Student: The target is a bacterial ligand-binding SRPBCC domain-containing protein.

Target sequence: MAQITAQITIDAPIQTCFDLARDAAFHVESARQTSERIVAGRKSGLFELGDEVTFEAKHLGVRQRLSARIIEMNAPRGFTDQMTRGVFQSMRHEHRFETTENGQTQMSDIITWRSPLGILGVCADKIIVERHLLHFLWNRAQKIKARAEDSTKNQGLC

Starting nanobody, numbered sequentially: QVQLVESGGGLVQAGDSLRLSCAASGRTFSTYFMGWFRQALGKEREFVAVIFWEPVMTYYTDSVKGRFTISRDNAKNTVYLQMNSLKPEDTAVYYCARADKDGLFGIFFHGAYDYWGQGTQVTVSS

Predicted structure:
């Protein structure tokens, strides 16, 4: 069982950050560099409890599909998705949001997974997979922060 | 230029804790990851842990997960490695390193890091 975490402070309301993190069209938009697209399930709007979605993207030079379901939601403090189909034995992604003392939002992401099946995938694939997931969280955090702060700035200006 | 100075090494018993510090000086804008590597006598330098600036992300080699914690203090421009439950196998010279790169290419390889400290010896006796 392997785990990575990411934590970022965002100068935007908690609801804004929570909704961006589960926005289907934004997810695809923010992941265009990996050619990610939704091939099944909700393609727009906000993911809700019980929703299942299938993504297809080019990872490590290979076109891959991953299906995930929202298995827990406690708006606006968090939600959890779990892989239902993909190359991992298991994968779980927890999204957490807290309001800071300064009125900002601390967003935390926790990905927990078990290595892909097969003995040859344990060592080399592990390093490659972990680097890829680290980049996924890094990019996701940057994109949500930028969009949320930009949206809040526009709402507050006259 | 960026200069990195490690401190906090020493001789301890198995099961003890140590806290390594890596103080950075010089130009300090836009750094994107800092890491700890270690080199045991007669072995290659190996990755131990890395911390990213924003978002805050950490990653550890398997042999130290749950025992070591990497952290930072932006006000002091310092990165720490808290090493708990030390084992004789943790005996090595520990190096702090920094990469001023956009993206995460090569974070586990010493060749991707631009700046290095002089190292601090950690010795764990049984």
């Amino acid at each position: 069982m392997a785990q990575i975490t990411a934590q970022i402070t965002i100068d935007a309301p908690i609801q804004t950050c929570f909704d961006l993190a589960r926005d289907a069209a934004f997810h695809v938009e923010s992941a265009r560099q990996t050619s990610e697209r939704i091939v099944a399930g909700r393609k727009s709007g906000l993911f809700e409890l019980g929703d299942e979605v299938t993504f297809e993207a080019k990872h490590l030079g290979v076109r891959q599909r991953l299906s995930a379901r929202i298995i827990e939601m406690n708006a606006p403090r968090g939600f959890t998705d779990q892989m239902t189909r993909g190359v991992f034995q298991s994968m779980r992604h927890e999204h957490r949001f807290e309001t800071t003392e300064n009125g900002q939002t601390q967003m935390s992401d926790i990905i927990t997974w078990r290595s892909p099946l097969g003995i040859l995938g344990v060592c080399a694939d592990k390093i490659i997979v972990e680097r890829h997931l680290l980049h996924f969280l890094w990019n996701r955090a940057q994109k949500i922060k930028a969009r949320a702060e930009d949206s809040t700035k526009n709402q507050g200006l006259c | 230029q960026v200069q990195l100075v490690e401190s906090g090494g020493g001789l301890v018993q198995a099961g003890d804790s140590l806290r390594l510090s890596c103080a950075a000086s010089g130009r300090t804008f836009s750094t994107y990851f800092m890491g700890w590597f270690r080199q045991a006598l007669g072995k290659e330098r190996e990755f131990v842990a890395v911390i990213f600036w924003e978002p805050v992300m950490t990653y550890y080699t398997d042999s130290v997960k749950g025992r070591f914690t990497i952290s930072r203090d932006n006000a002091k421009n310092t990165v720490y490695l808290q090493m708990n439950s030390l084992k004789p196998e943790d005996t090595a010279v520990y190096y702090c390193a920094r990469a001023d790169k956009d993206g995460l290419f090569g974070i586990f390889f010493h060749g991707a890091y631009d700046y290095w400290g002089q190292g601090t010896q950690v010795t764990v006796s049984s």

All structures and binding effects here are computed rather than measured.

The first design combines P55A in CDR2 with D102L in CDR3. The binder's Pro55 rests against the target's Ala6, Ile8, Trp138 and Ala141, while Asp102 only grazes Trp138. Is the target predicted to be bound more firmly?

Tutor: No, far less firmly, and no reliable binding position emerges. Alanine may lack the shape and rigidity that suit proline to this nonpolar patch, though D102L could also be responsible. The starting design remains the template.

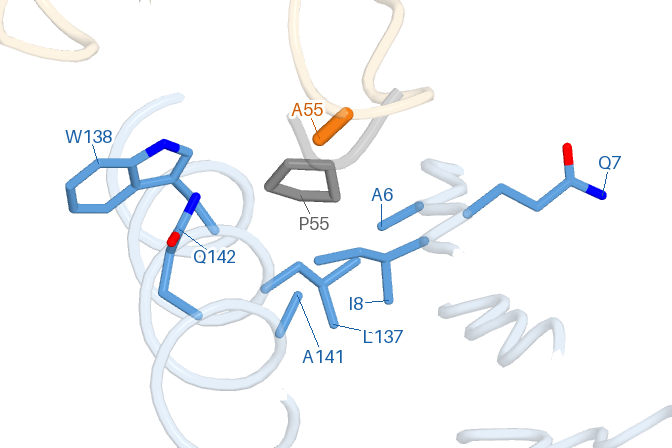
P55A laid onto the earlier pose near Ala6, Ile8, Trp138 and Ala141, with the old side chain gray, the new one orange and target residues blue. Here and below, any dashes link polar atoms that lie close in one sampled model; the text counts only contacts that most of the models share.

Student: Next come Y59S and L104Y. Tyr59 in CDR2 hydrogen-bonds to the target's Glu130 and leans on it and Leu134; Leu104 in CDR3 touches Leu134 and His135. Would you expect these mutations to loosen the hold?

Tutor: No, the predicted hold tightens. Ser59 keeps the Glu130 bond, while Tyr104 hydrogen-bonds to His135 and lies against it and Trp138. The binder's Glu54 also gains a backbone hydrogen bond to Trp138. The added bonds may help, but neither mutation can be credited alone. This becomes the template.

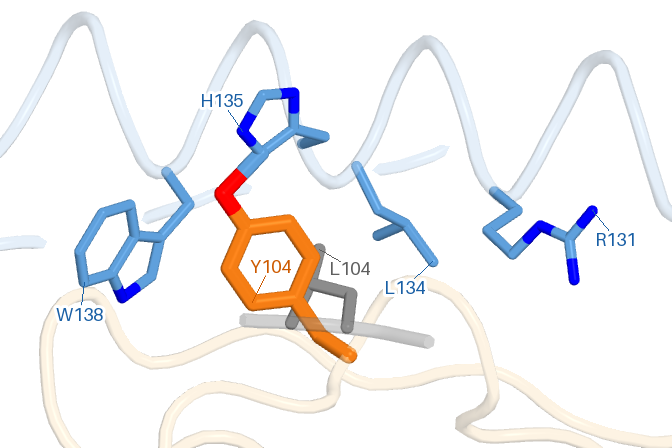
L104Y with the target's Arg131, Leu134, His135 and Trp138.

Student: What is the expected affinity change for E54Y with S59T? Glu54 in CDR2 touches the target's Ile8, forms a salt bridge with Lys145, and bonds through its backbone to Trp138 and Gln142. Ser59 bonds to Glu130.

Tutor: A large predicted decrease. Thr59 preserves its hydrogen bond, and Tyr54 keeps the backbone bonds while touching Ile8, Gln142 and Lys145. A neutral ring cannot replace the salt bridge, which is the likeliest cost, although threonine may contribute.

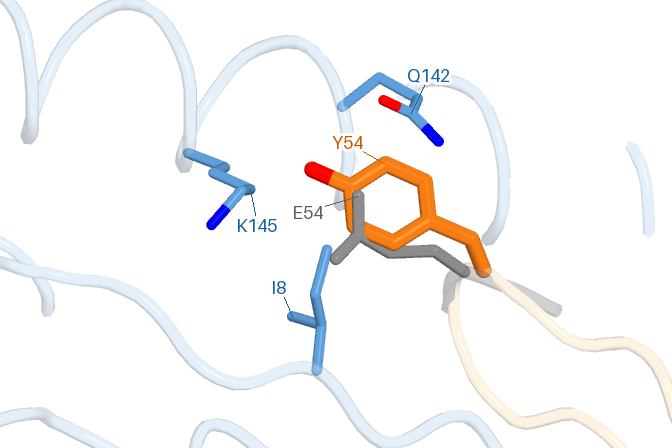
E54Y with the target's Ile8, Gln142 and Lys145.

Student: The template's Tyr104 bonds to His135 and lies against it and Trp138. Does Y104P strengthen predicted binding?

Tutor: No, modelled binding gets weaker. Pro104 still touches both residues, but the His135 bond disappears, as do backbone bonds from the binder's Glu54 to Trp138 and Phe105 to Arg131. Proline restricts the backbone and may bend CDR3 unfavorably.

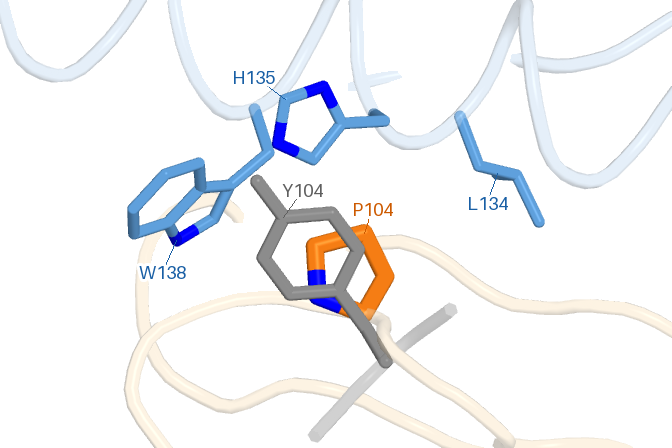
Y104P with the target's Leu134, His135 and Trp138.

Student: Thr58 in CDR2 only brushes the target's Thr5 and Leu134, while Phe108 in CDR3 sits against Ile127 and Arg131. I'm curious whether T58N with F108S binds more firmly than the template.

Tutor: No, much less firmly in the prediction. Asn58 stays peripheral, and Ser108 trades the ring's packing for a hydrogen bond to Arg131. The backbone bonds to Trp138 and Arg131 vanish again. Losing nonpolar coverage of Ile127 probably matters, but the two mutations are not separated.

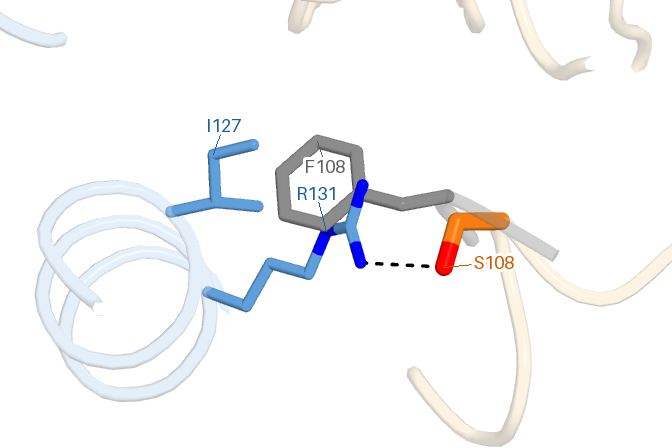
F108S with the target's Ile127 and Arg131.

Student: In the template, Pro55 nestles against Ala6, Trp138 and Ala141, and Ser59 bonds to Glu130. Would you expect P55V with S59N to loosen the hold?

Tutor: Yes, the computed hold loosens greatly. Asn59 keeps the bond and reaches Leu134, and the binder's Val56 gains contact with Gln7. But Val55 leaves Ala6 and reaches Gln142, while Glu54 loses Ile8 and its backbone bonds to Trp138 and Gln142. This suggests that CDR2 shifts without proline.

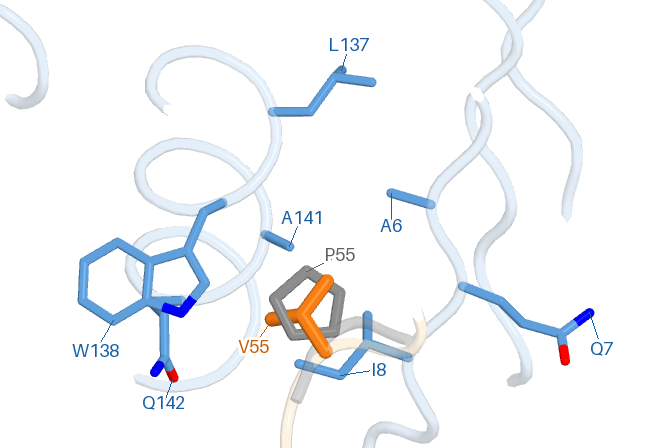
P55V with the target's Ala6, Trp138, Ala141 and Gln142.

Student: Back to Tyr104, with its bond to His135 and its ring against Trp138. What is the expected affinity change for Y104E?

Tutor: A predicted increase, making this the template. Glu104 gives up those contacts and merely skims Arg131, and Phe105 loses its backbone bond to that arginine. The contacts don't explain the gain. A negative charge near Arg131 might help, but tyrosine's interactions are evidently dispensable.

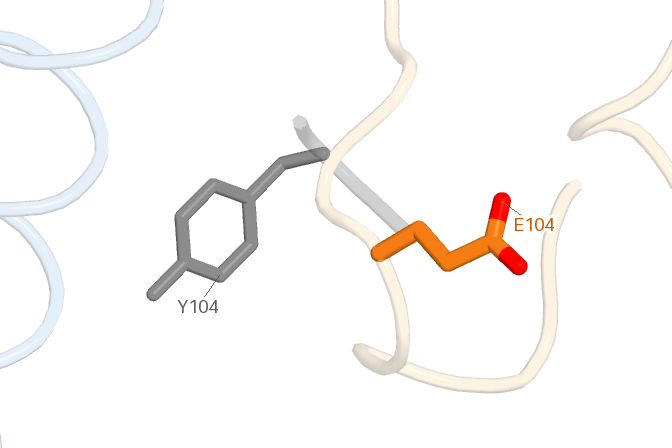
Y104E, with the old binder laid onto the new pose and no target residue close enough to draw.

Student: Pro55 now contacts Ala6, Ile8, Trp138 and Ala141, and Phe105 in CDR3 covers Leu134, His135 and Trp138. Does P55K with F105W strengthen the hold?

Tutor: No, predicted binding is far weaker, with no dependable pose. Lysine would bring charge into a nonpolar patch, and tryptophan might crowd the target's helix. Either could be responsible.

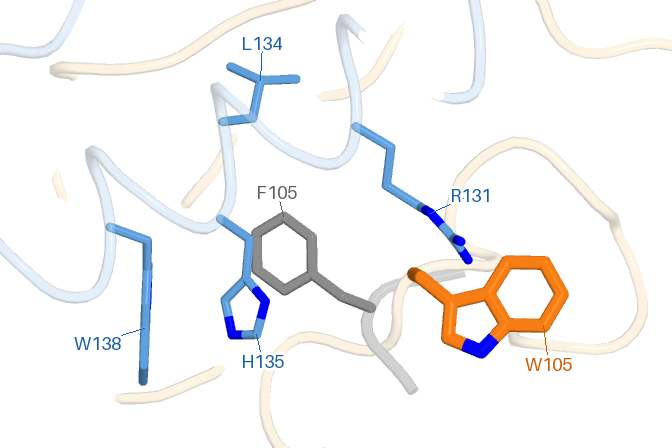
F105W laid onto the earlier pose near Arg131, Leu134, His135 and Trp138.

Student: What about F105Q alone, replacing that ring on Leu134, His135 and Trp138? Is the target held more firmly?

Tutor: No, far less firmly, as modelled. Gln105 makes no lasting contact with the target. This single mutation shows that the position matters, probably because a flexible, polar side chain cannot replace a hydrophobic ring on this surface.

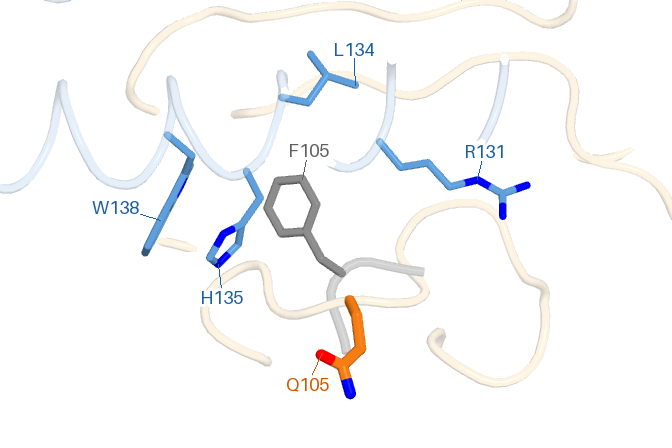
F105Q with the target's Arg131, Leu134, His135 and Trp138.

Student: Pro55 occupies the patch beside Trp138, and Val56 pairs backbone to backbone with Gln7 on a target strand. Would you expect P55R with V56I to loosen the hold?

Tutor: Yes, sharply, and the prediction finds no convincing pose. Isoleucine closely resembles valine, so suspicion falls on the long, charged arginine, though it is not tested alone.

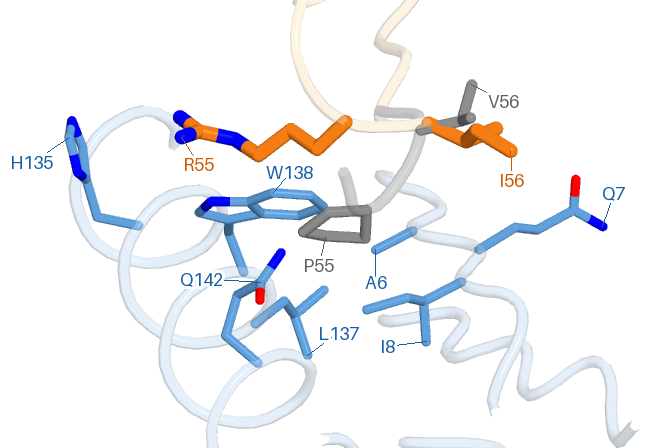
P55R and V56I with the target's Ala6, Gln7, Ile8 and Trp138.

Student: What affinity change is expected from P55T with T58D? Pro55 has the same nonpolar neighbors, and Thr58 just brushes Leu134.

Tutor: A large predicted decrease, again without a trustworthy pose. Threonine is compact, but it is polar and lacks proline's ring. Aspartate also adds charge near Leu134, so the cause remains uncertain.

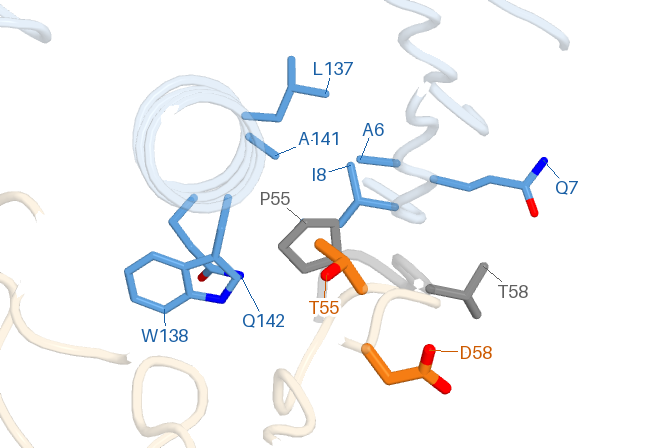
P55T and T58D with the target's Ala6, Ile8, Trp138 and Ala141.

Student: Val56 bonds to the backbone of Gln7, and Phe108 rests on Ile127 and Arg131. Does V56I with F108R strengthen binding?

Tutor: No, predicted binding weakens. Ile56 keeps the backbone bond, Arg108 touches Ile127 and forms a salt bridge with Glu130, and the binder's Phe52 reaches Leu134. Packing against Arg131 is lost, however, and the new bridge may not compensate. Isoleucine could share the cost.

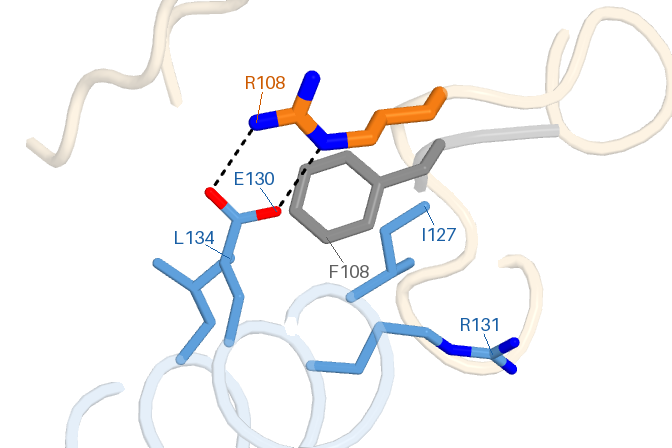
F108R with the target's Ile127, Glu130, Arg131 and Leu134.

Student: I'd like your view on V56G with F105E. Val56 pairs with Gln7, and Phe105 covers Leu134, His135 and Trp138. Is the hold firmer than the template's?

Tutor: No, it is predicted to be far weaker. Gly56 retains the backbone bond, but Glu105 abandons the patch and only grazes Arg131. Given the glutamine result, losing phenylalanine could suffice, although glycine may also make CDR2 too flexible.

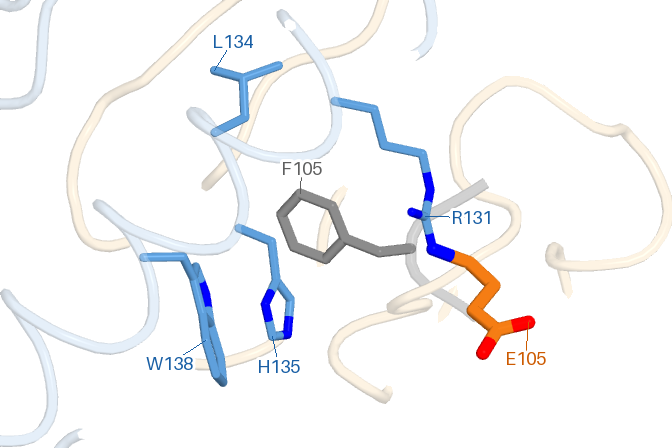
F105E with the target's Arg131, Leu134, His135 and Trp138.

Student: Tyr32 in CDR1 leans on the target's Trp138, and Phe108 on Ile127 and Arg131. Would you expect Y32T with F108W to loosen the hold?

Tutor: Yes, it loosens in the prediction. Trp108 keeps both contacts and adds Glu130, Phe52 reaches Leu134, and Glu104 forms a salt bridge with Arg131. Yet Thr32 has no stable contact. Uncovering part of Trp138 may outweigh those additions, or tryptophan may fit less well.

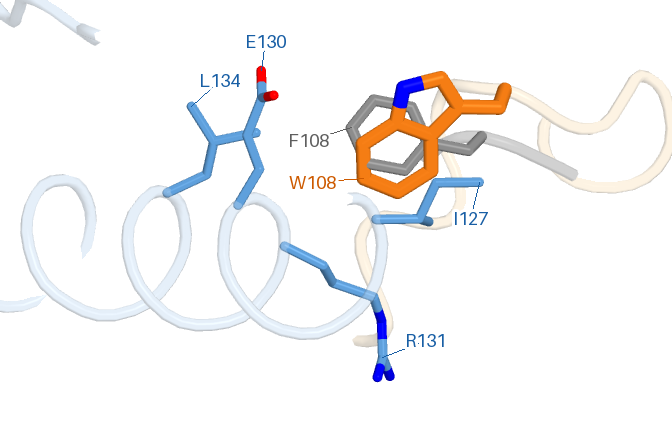
F108W with the target's Ile127, Glu130, Arg131 and Leu134.

Student: What is the expected affinity change for F105H, again where Phe105 meets Leu134, His135 and Trp138?

Tutor: A large predicted decrease. His105 leaves those residues and only skims Arg131. Histidine is aromatic but smaller and more polar, so the patch seems to need hydrophobicity as well as a ring.

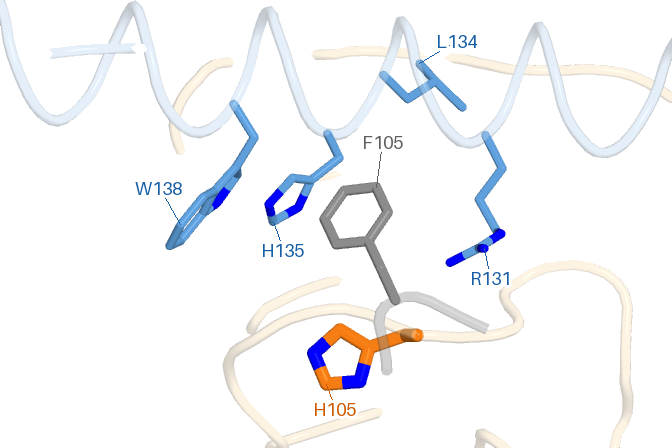
F105H with the target's Arg131, Leu134, His135 and Trp138.

Student: Which design comes out best overall?

Tutor: The template carrying Y59S and L104E relative to the start. It is predicted to bind far better than the starting design, with a confidently modelled interface.

Its sequence is: QVQLVESGGGLVQAGDSLRLSCAASGRTFSTYFMGWFRQALGKEREFVAVIFWEPVMTSYTDSVKGRFTISRDNAKNTVYLQMNSLKPEDTAVYYCARADKDGEFGIFFHGAYDYWGQGTQVTVSS

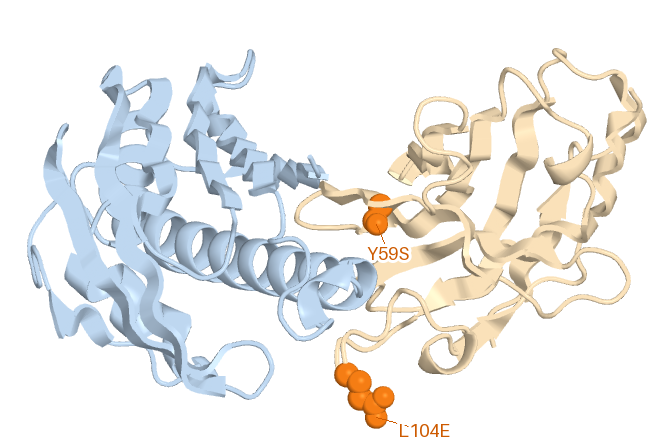
The whole final complex, with the target pale blue, the binder pale orange and side chains that differ from the start as orange spheres.

Student: What does this target want from a binder?

Tutor: The predictions favor hydrophobic coverage of its helix, most clearly by Phe105 over Leu134, His135 and Trp138. They also favor Pro55 between strand and helix, Glu54 paired with Lys145, Phe108 on Ile127 and Arg131, and Tyr32 against Trp138, although those positions change only in paired mutations. Val56 supplies backbone pairing with Gln7, and a small serine at 59 suffices to bond with Glu130. The binder's Phe52 and Met57 add packing around Trp138, and its Asp62 pairs with Lys126, but these are untested.

At 104, glutamate is favored despite making little contact. The predictions discourage proline there, polar or charged residues at 105, replacing Pro55, and giving up nonpolar packing for an extra hydrogen bond or salt bridge.